Q: A leucine on one strand of the target, a 2'-5' RNA ligase from Pedobacter, has nanobody side chains from both CDR2 and CDR3 gathered around it.

The target sequence is: MEDLYFIAIIPPVGLRERIDEIRKEVSLDHGVYSALKPPVHITLAAPFKLKPAMEQQLIQKLKSLCNFDPFIQKLEDFDGFPEHTVFIKALKNTGISALYKNLKAALKPYTEGSKNPINPHITIAYRDAKEAYPKIMEQYQNRRFREEFLTDHFTLLKHDGKRWNIHSEYYAQPAASQLEMSL

The starting nanobody is: QVQLQESGGGLVQPGGSLRLSCAASGFTFSTNDIGWVRQAPGEGREWVSAIIVRRNFAYYADSVKGRFTIARDNVKNTLYLLMDSLKSDDTAVYYCARFDPRYGLSLSELDYWGQGTQVTVSS

In silico complex, binder last:
């Protein structure tokens, strides 16, 4: 038997709550539900399967990737992948690109990963949204959304057969940090 | 009553230095996340630097890395921003801000911030 995982950036809880209100609005207005199943997230590694015996090895590998510097992740308005996915744009930056590249390399023993560069986004409708896509885009394509947050961790999510749960969080180590200074 | 009071701004030439101070009161300074936000004329607010207490970590915007240093004095309840190699693009009002860790660095959800101190870098 294999368990199902993905790896993502999870925004701070308050920002997640506001974005989840948008996801619920889309669901209510258009009768779509797939985007509500995971927590609000930016995907770093698409879902992959792993035998339970390999979970601790994966966790140790992910711990070894905590040597990144925190970075600001900007969110800016809405867009879509025709005719499938409507999302909040997450602006590409060197921090998320480096984290994505390092995760992809580290995960090679467990999953093939994408050959493409990251295209960061927060999905608000997908999969069950094909018919509704034009109307969802009409509602959101000119709507303004401007937020930013510090990305200081990445998250392993695990599916329990019903929903996605936060399994473990991997916080940036202070390799380049400034210490608190007494003056 | 939470208070944040900025000082130390002024007019400097490019390449100059300034030290900003933020005197804090009305909360436990050493356990709260606090930093510097700036706003240039006609622009939105942006984070400059912040101390993330639970991570023992200082964040810097890319535009100021290597030039600015954030520091705090938990005895005096004072946050500092040491600014070196100042550029005209650094001209802004600088605010000391405490933020809710649930929102990270979300500018729309700042807990408290001061009245600001003007920094002007003019050639």
């Amino acid at each position: 038997m294999e368990d199902l995982y993905f790896i993502a950036i999870i925004p701070p809880v308050g920002l997640r709550e506001r974005i989840d209100e948008i996801r619920k609005e889309v669901s209510l207005d258009h009768g779509v539900y797939s985007a509500l199943k995971p927590p609000v997230h930016i995907t770093l590694a698409a879902p992959f399967k792993l035998k339970p015996a390999m979970e601790q090895q994966l966790i140790q590998k992910l711990k070894s990737l905590c040597n990144f510097d925190p970075f600001i992740q900007k969110l800016e308005d809405f867009d879509g992948f025709p005719e499938h996915t409507v999302f909040i744009k997450a602006l590409k930056n060197t921090g998320i690109s480096a984290l994505y590249k390092n995760l992809k390399a580290a995960l090679k023993p467990y999953t093939e990963g994408s050959k493409n560069p990251i295209n960061p986004h927060i999905t608000i409708a997908y999969r069950d949204a094909k018919e509704a896509y034009p109307k969802i885009m009409e509602q959101y394509q000119n709507r303004r959304f401007r937020e930013e947050f510090l990305t200081d961790h990445f998250t392993l999510l695990k599916h329990d057969g019903k929903r996605w749960n936060i399994h473990s969080e991997y916080y940036a180590q202070p390799a380049a940090s400034q210490l608190e200074m007494s003056l | 009553q939470v208070q944040l009071q900025e000082s130390g701004g002024g007019l400097v030439q490019p390449g100059g230095s300034l030290r900003l101070s933020c005197a804090a009161s009305g909360f436990t300074f050493s356990t709260n996340d606090i930093g510097w936000v700036r706003q240039a004329p006609g622009e939105g607010r942006e984070w400059v630097s912040a101390i993330i207490v639970r991570r023992n970590f200082a964040y810097y915007a890319d535009s100021v890395k290597g030039r600015f240093t954030i520091a705090r004095d938990n005895v005096k309840n004072t946050l500092y921003l040491l600014m070196d190699s100042l550029k005209s693009d650094d001209t802004a009002v600088y605010y000391c801000a405490r933020f809710d860790p649930r929102y990270g660095l979300s500018l729309s959800e700042l807990d408290y911030w001061g009245q600001g101190t003007q920094v002007t870098v003019s050639s």

How do they meet?

A: That leucine is the target's L150, covered by the binder's I52, Y59 and L105. CDR3 also reaches the target helix carrying V13, G14 and R18, and the strand residue E147. All structures and outcomes here come from computed models assessed at the interface, not from measurements.

Q: What do the binder edits R54T, R55Q and L105Y do together?

A: Predicted affinity falls sharply, and no reliable complex emerges. R54 has no steady contact, but R55 forms a salt bridge with target D152, and L105 rests on target I72 and L150. Lost charge or added bulk could be responsible.

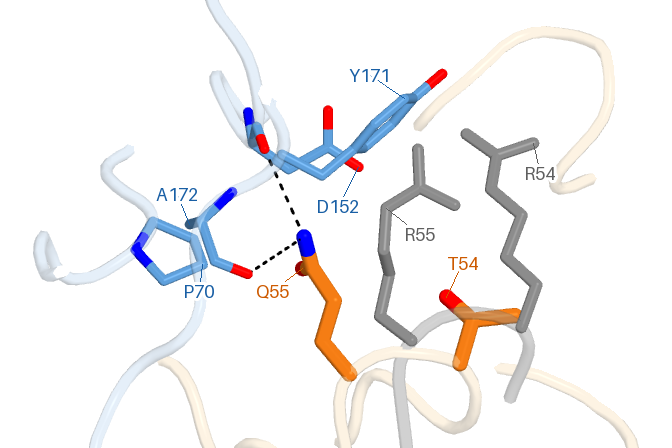
Binder edits R55Q and R54T are shown with target P70, D152, Y171 and A172, with old side chains gray, new ones orange and target residues blue. Here and below, any dashes link polar atoms that lie close in one sampled model; a bond that most other predictions lack is treated as absent in the text.

Q: What about I52P alone?

A: It brings a steep fall in predicted affinity, with no dependable placement. Proline probably covers target L150 less well than isoleucine and may distort the CDR2 backbone.

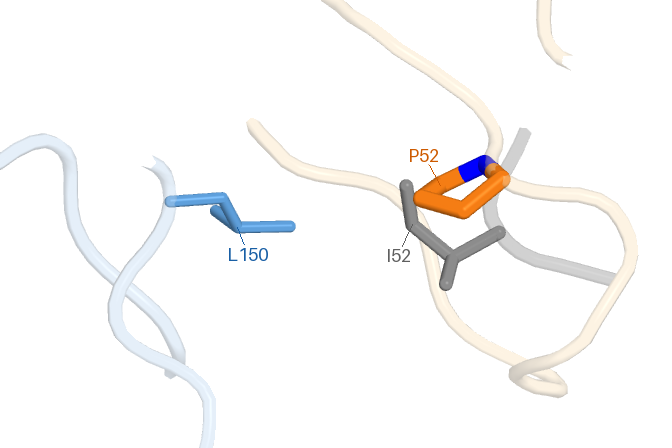
Binder edit I52P is shown beside target L150.

Q: And I52N with L105R?

A: Predicted affinity falls heavily, leaving the docking uncertain. Both original side chains touch target L150, a greasy surface that presumably suits neither an amide nor a charge.

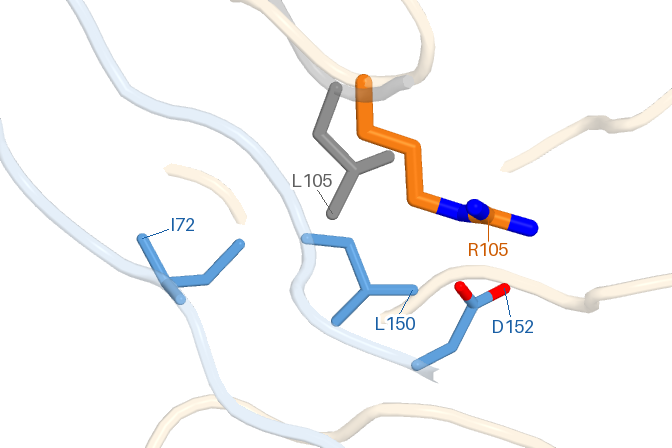
Binder edit L105R appears with target I72, L150 and D152.

Q: How does the variant with F57S, Y59L and L107Y fare?

A: There is a large fall in predicted affinity, and no trustworthy pose. It removes the CDR2 rings lying on target P70, I72 and L150, while enlarging a CDR3 residue that only grazes target E148. Their effects cannot be separated.

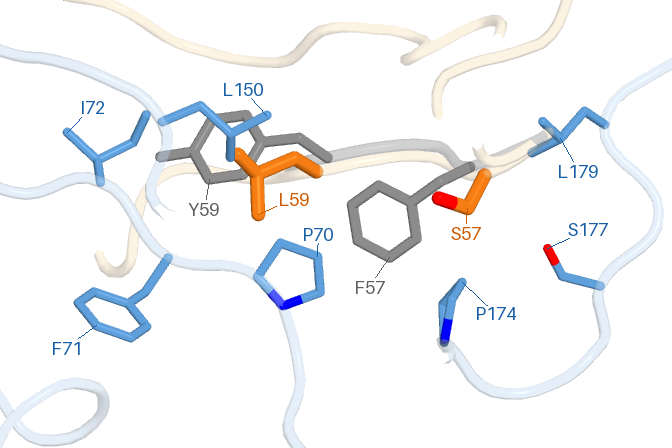
Binder edits Y59L and F57S appear near target P70, F71, I72 and L150.

Q: What happens with R55N, R102V and G104M?

A: Predicted affinity falls a long way, and the binder's position is unresolved. The charge that pairs with target D152 is gone. In CDR3, R102 bonds backbone to backbone with target V13 and G14, an arrangement that branched valine, or replacing the nearby glycine, might disturb.

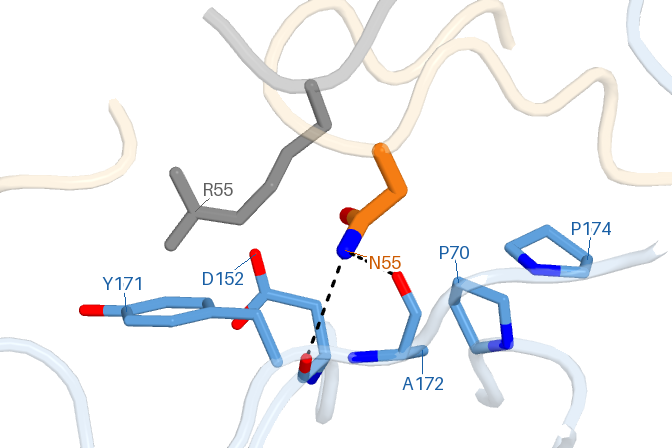
Binder edit R55N is drawn near target P70, D152 and Y171.

Q: And F57G, Y103L and S108R?

A: Predicted affinity falls sharply, without a credible complex, so the start remains the incumbent. The original residues touch target P70, G14 and R18, with S108 hydrogen-bonding to target R18 and E147. Losing rings or putting arginine beside arginine could each hurt.

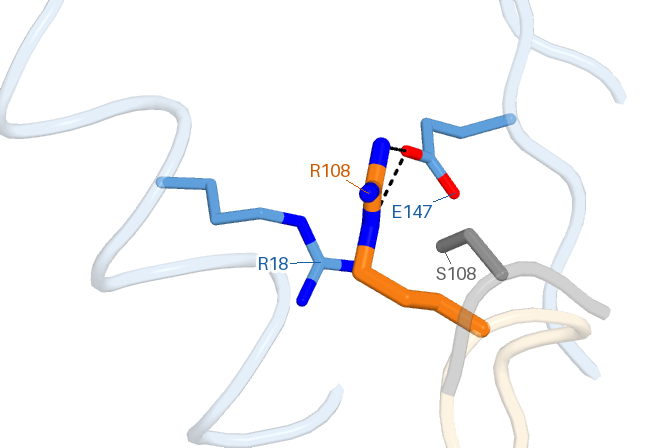
Binder edit S108R is shown with target R18 and E147.

Q: What does Y103F do?

A: Predicted affinity rises greatly, making this variant the incumbent. Without its hydroxyl, the CDR3 ring lies against target G14 and L15 instead of G14 and R18. Binder R102 gains packing on target G14 and a salt bridge to E17, while framework T69 meets target M181. The benefit may come from this broader resettling.

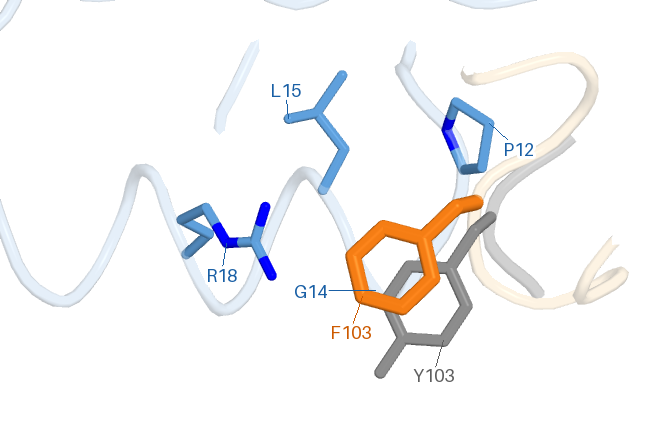
Binder edit Y103F appears with target P12, G14, L15 and R18.

Q: What comes of adding F29I, F57Y and E109K?

A: Predicted affinity rises, and all three edits carry forward. Binder Y57 keeps the ring's contacts with target P70 and P174 and adds a hydrogen bond to D152. E109K gives up a salt bridge with target R18 but removes a negative charge near target E147. CDR1 position 29 has no steady contact either way. No single edit can be credited.

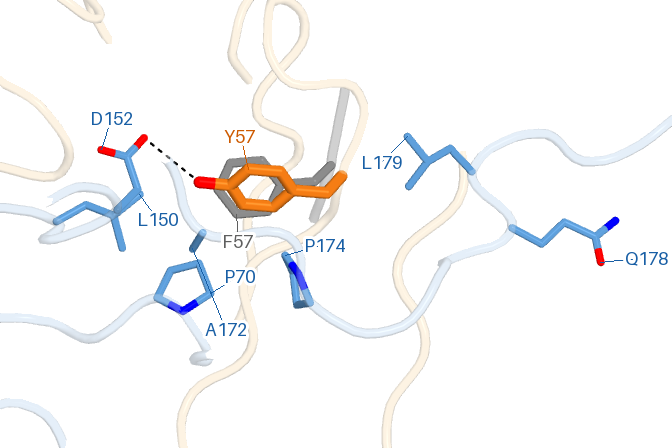
Binder edit F57Y is drawn near target P70, D152 and P174.

Q: How about N32H with F99P?

A: A rise in predicted affinity makes this the incumbent. Neither position, in CDR1 and CDR3 respectively, steadily touches the target before or after. Binder Y57 gains packing on target D152, and framework A71 leaves target M181, but the contacts do not clearly explain the gain.

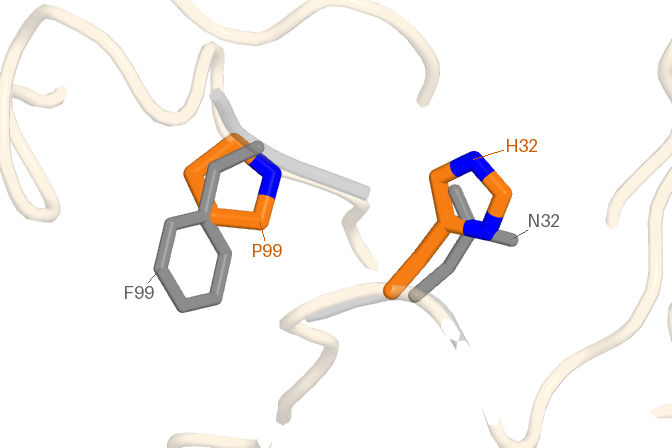
Binder edits N32H and F99P are shown, with no target residue close enough to draw.

Q: What is the effect of Y59I?

A: Predicted affinity falls. The tyrosine spans target P70, I72 and L150, whereas isoleucine here reaches only L150. Binder Y57 also trades packing on target D152 for P174. A broad ring may fit this patch better.

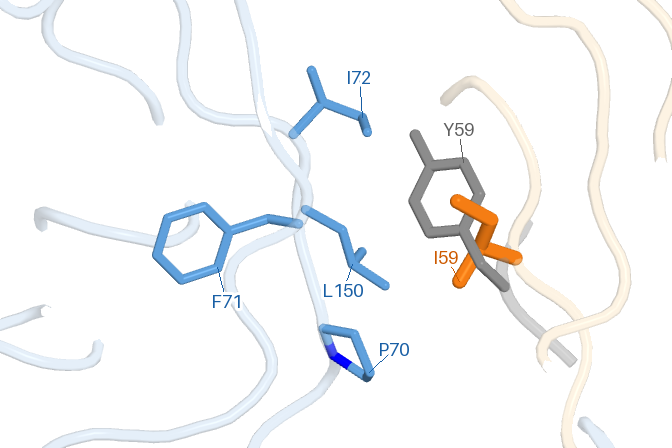
Binder edit Y59I appears with target P70, F71, I72 and L150.

Q: And the reversal F103Y?

A: Predicted affinity holds about level, and the incumbent keeps F103. Both rings now lie on target G14 and L15, suggesting that the earlier gain depends on the surrounding sequence and how the ring sits, rather than on any intolerance of the hydroxyl.

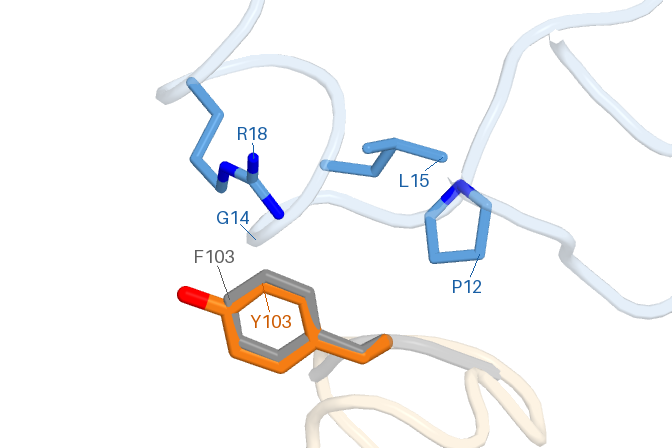
Binder edit F103Y is shown with target P12, G14, L15 and R18.

Q: What about F103I?

A: With isoleucine, predicted affinity falls. It keeps target G14 but loses L15. Binder G104 also loses its backbone hydrogen bond with target L150, and binder Y59 leaves target P70. An aromatic ring seems to reach across this helix better.

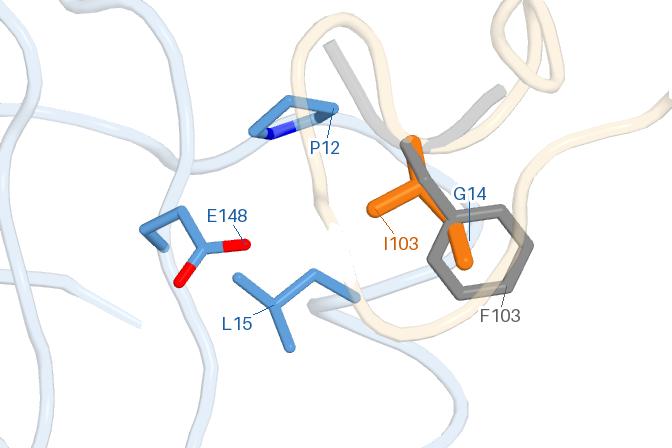
Binder edit F103I is drawn with target P12, G14, L15 and E148.

Q: How does Y59I do alongside L107N?

A: Predicted affinity falls. This time I59 retains target P70, I72 and L150, so lost reach cannot be the whole explanation. N107 touches target E147 and E148 but lacks leucine's backbone hydrogen bond to E148. Despite new contacts elsewhere, binder Y57 loses target D152, and framework K65 loses its salt bridge to target D69.

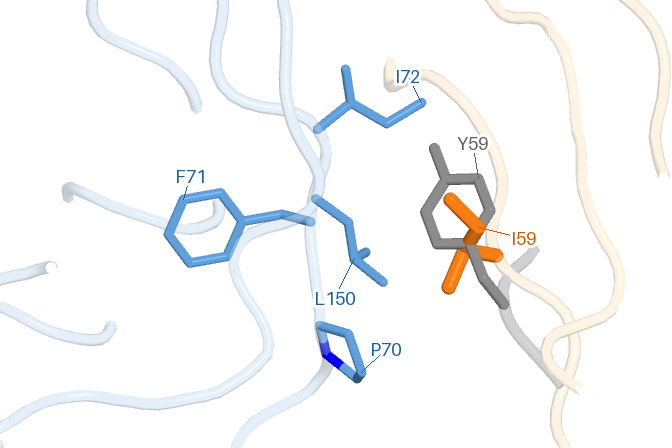
Binder edit Y59I is shown beside target P70, F71, I72 and L150.

Q: And L107N by itself?

A: Predicted affinity is essentially unchanged, so the incumbent stays. Asparagine still rests against target E148, although the hydrogen bond there disappears, as does the one between binder G104 and target L150. This points to Y59I as the costly edit in the pair.

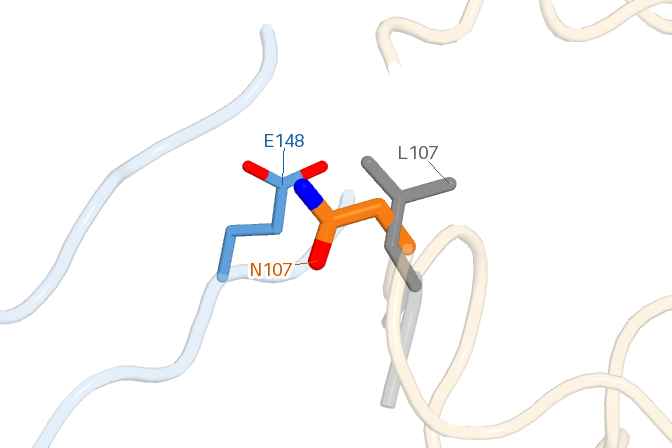
Binder edit L107N appears beside target E148.

Q: What do Y57K and S108K give?

A: They give a large fall in predicted affinity. K57 touches target P174 in place of P70 and D152, and K108 exchanges a hydrogen bond with target E147 for contact with R146. Binder L107 also loses its bond to target E148. Neither lysine forms a salt bridge, despite the acids nearby.

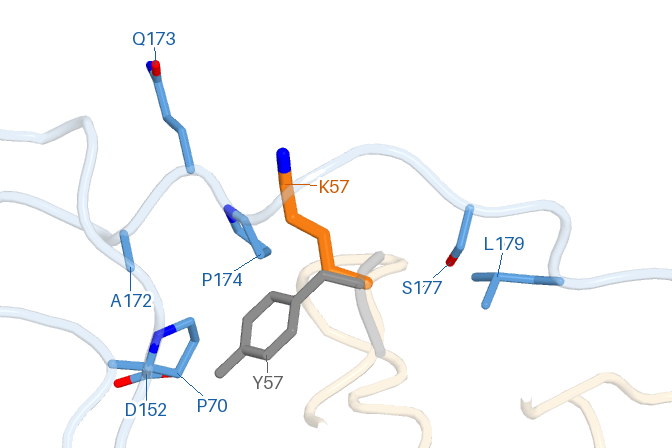
Binder edit Y57K is drawn near target P70, D152 and P174.

Q: What about Y59F with S106E?

A: Predicted affinity falls steeply. F59 keeps target I72 and L150, swapping P70 for F71. E106 reaches target G14 and L15 but replaces serine's hydrogen bond to target E147 with a like charge. Binder R102 loses its hold on target V13 and E17. Repulsion is a plausible cause, though neither edit is isolated.

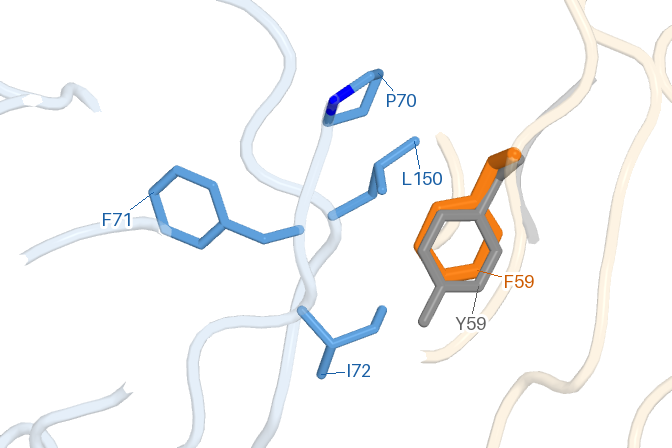
Binder edit Y59F appears with target P70, F71, I72 and L150.

Q: Which design comes out best overall?

A: The incumbent carrying F29I, N32H, F57Y, F99P, Y103F and E109K, with a confidently modelled interface and predicted affinity far above the start.

Its sequence is: QVQLQESGGGLVQPGGSLRLSCAASGFTISTHDIGWVRQAPGEGREWVSAIIVRRNYAYYADSVKGRFTIARDNVKNTLYLLMDSLKSDDTAVYYCARPDPRFGLSLSKLDYWGQGTQVTVSS

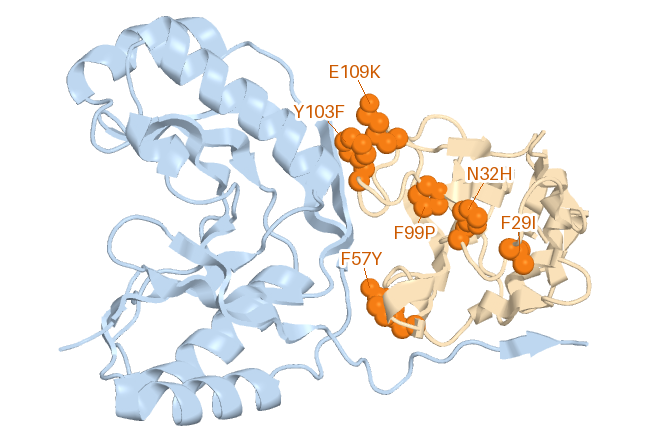
The whole final complex shows the target in pale blue and the binder in pale orange, with side chains changed from the start as orange spheres.

Q: So what does this target want from a binder?

A: The predictions favor hydrophobic cover for target I72 and L150, supplied by binder I52, L105 and Y59, with tyrosine preferred to isoleucine at 59. Alongside, binder Y57 offers a ring to target P70 and a hydroxyl to D152.

At the target helix, they favor an aromatic residue at binder position 103, with binder R102 bonding to the target backbone and E17. Small hydroxyl side chains at binder 106 and 108 suit target E147, while binder 107 accepts leucine or asparagine.

They argue against proline at binder 52 and isoleucine at 103. From combined edits, and so less certainly, they also discourage polar replacements over target L150, losing the ring at binder 57, an acid at 106 and long positive side chains at 108.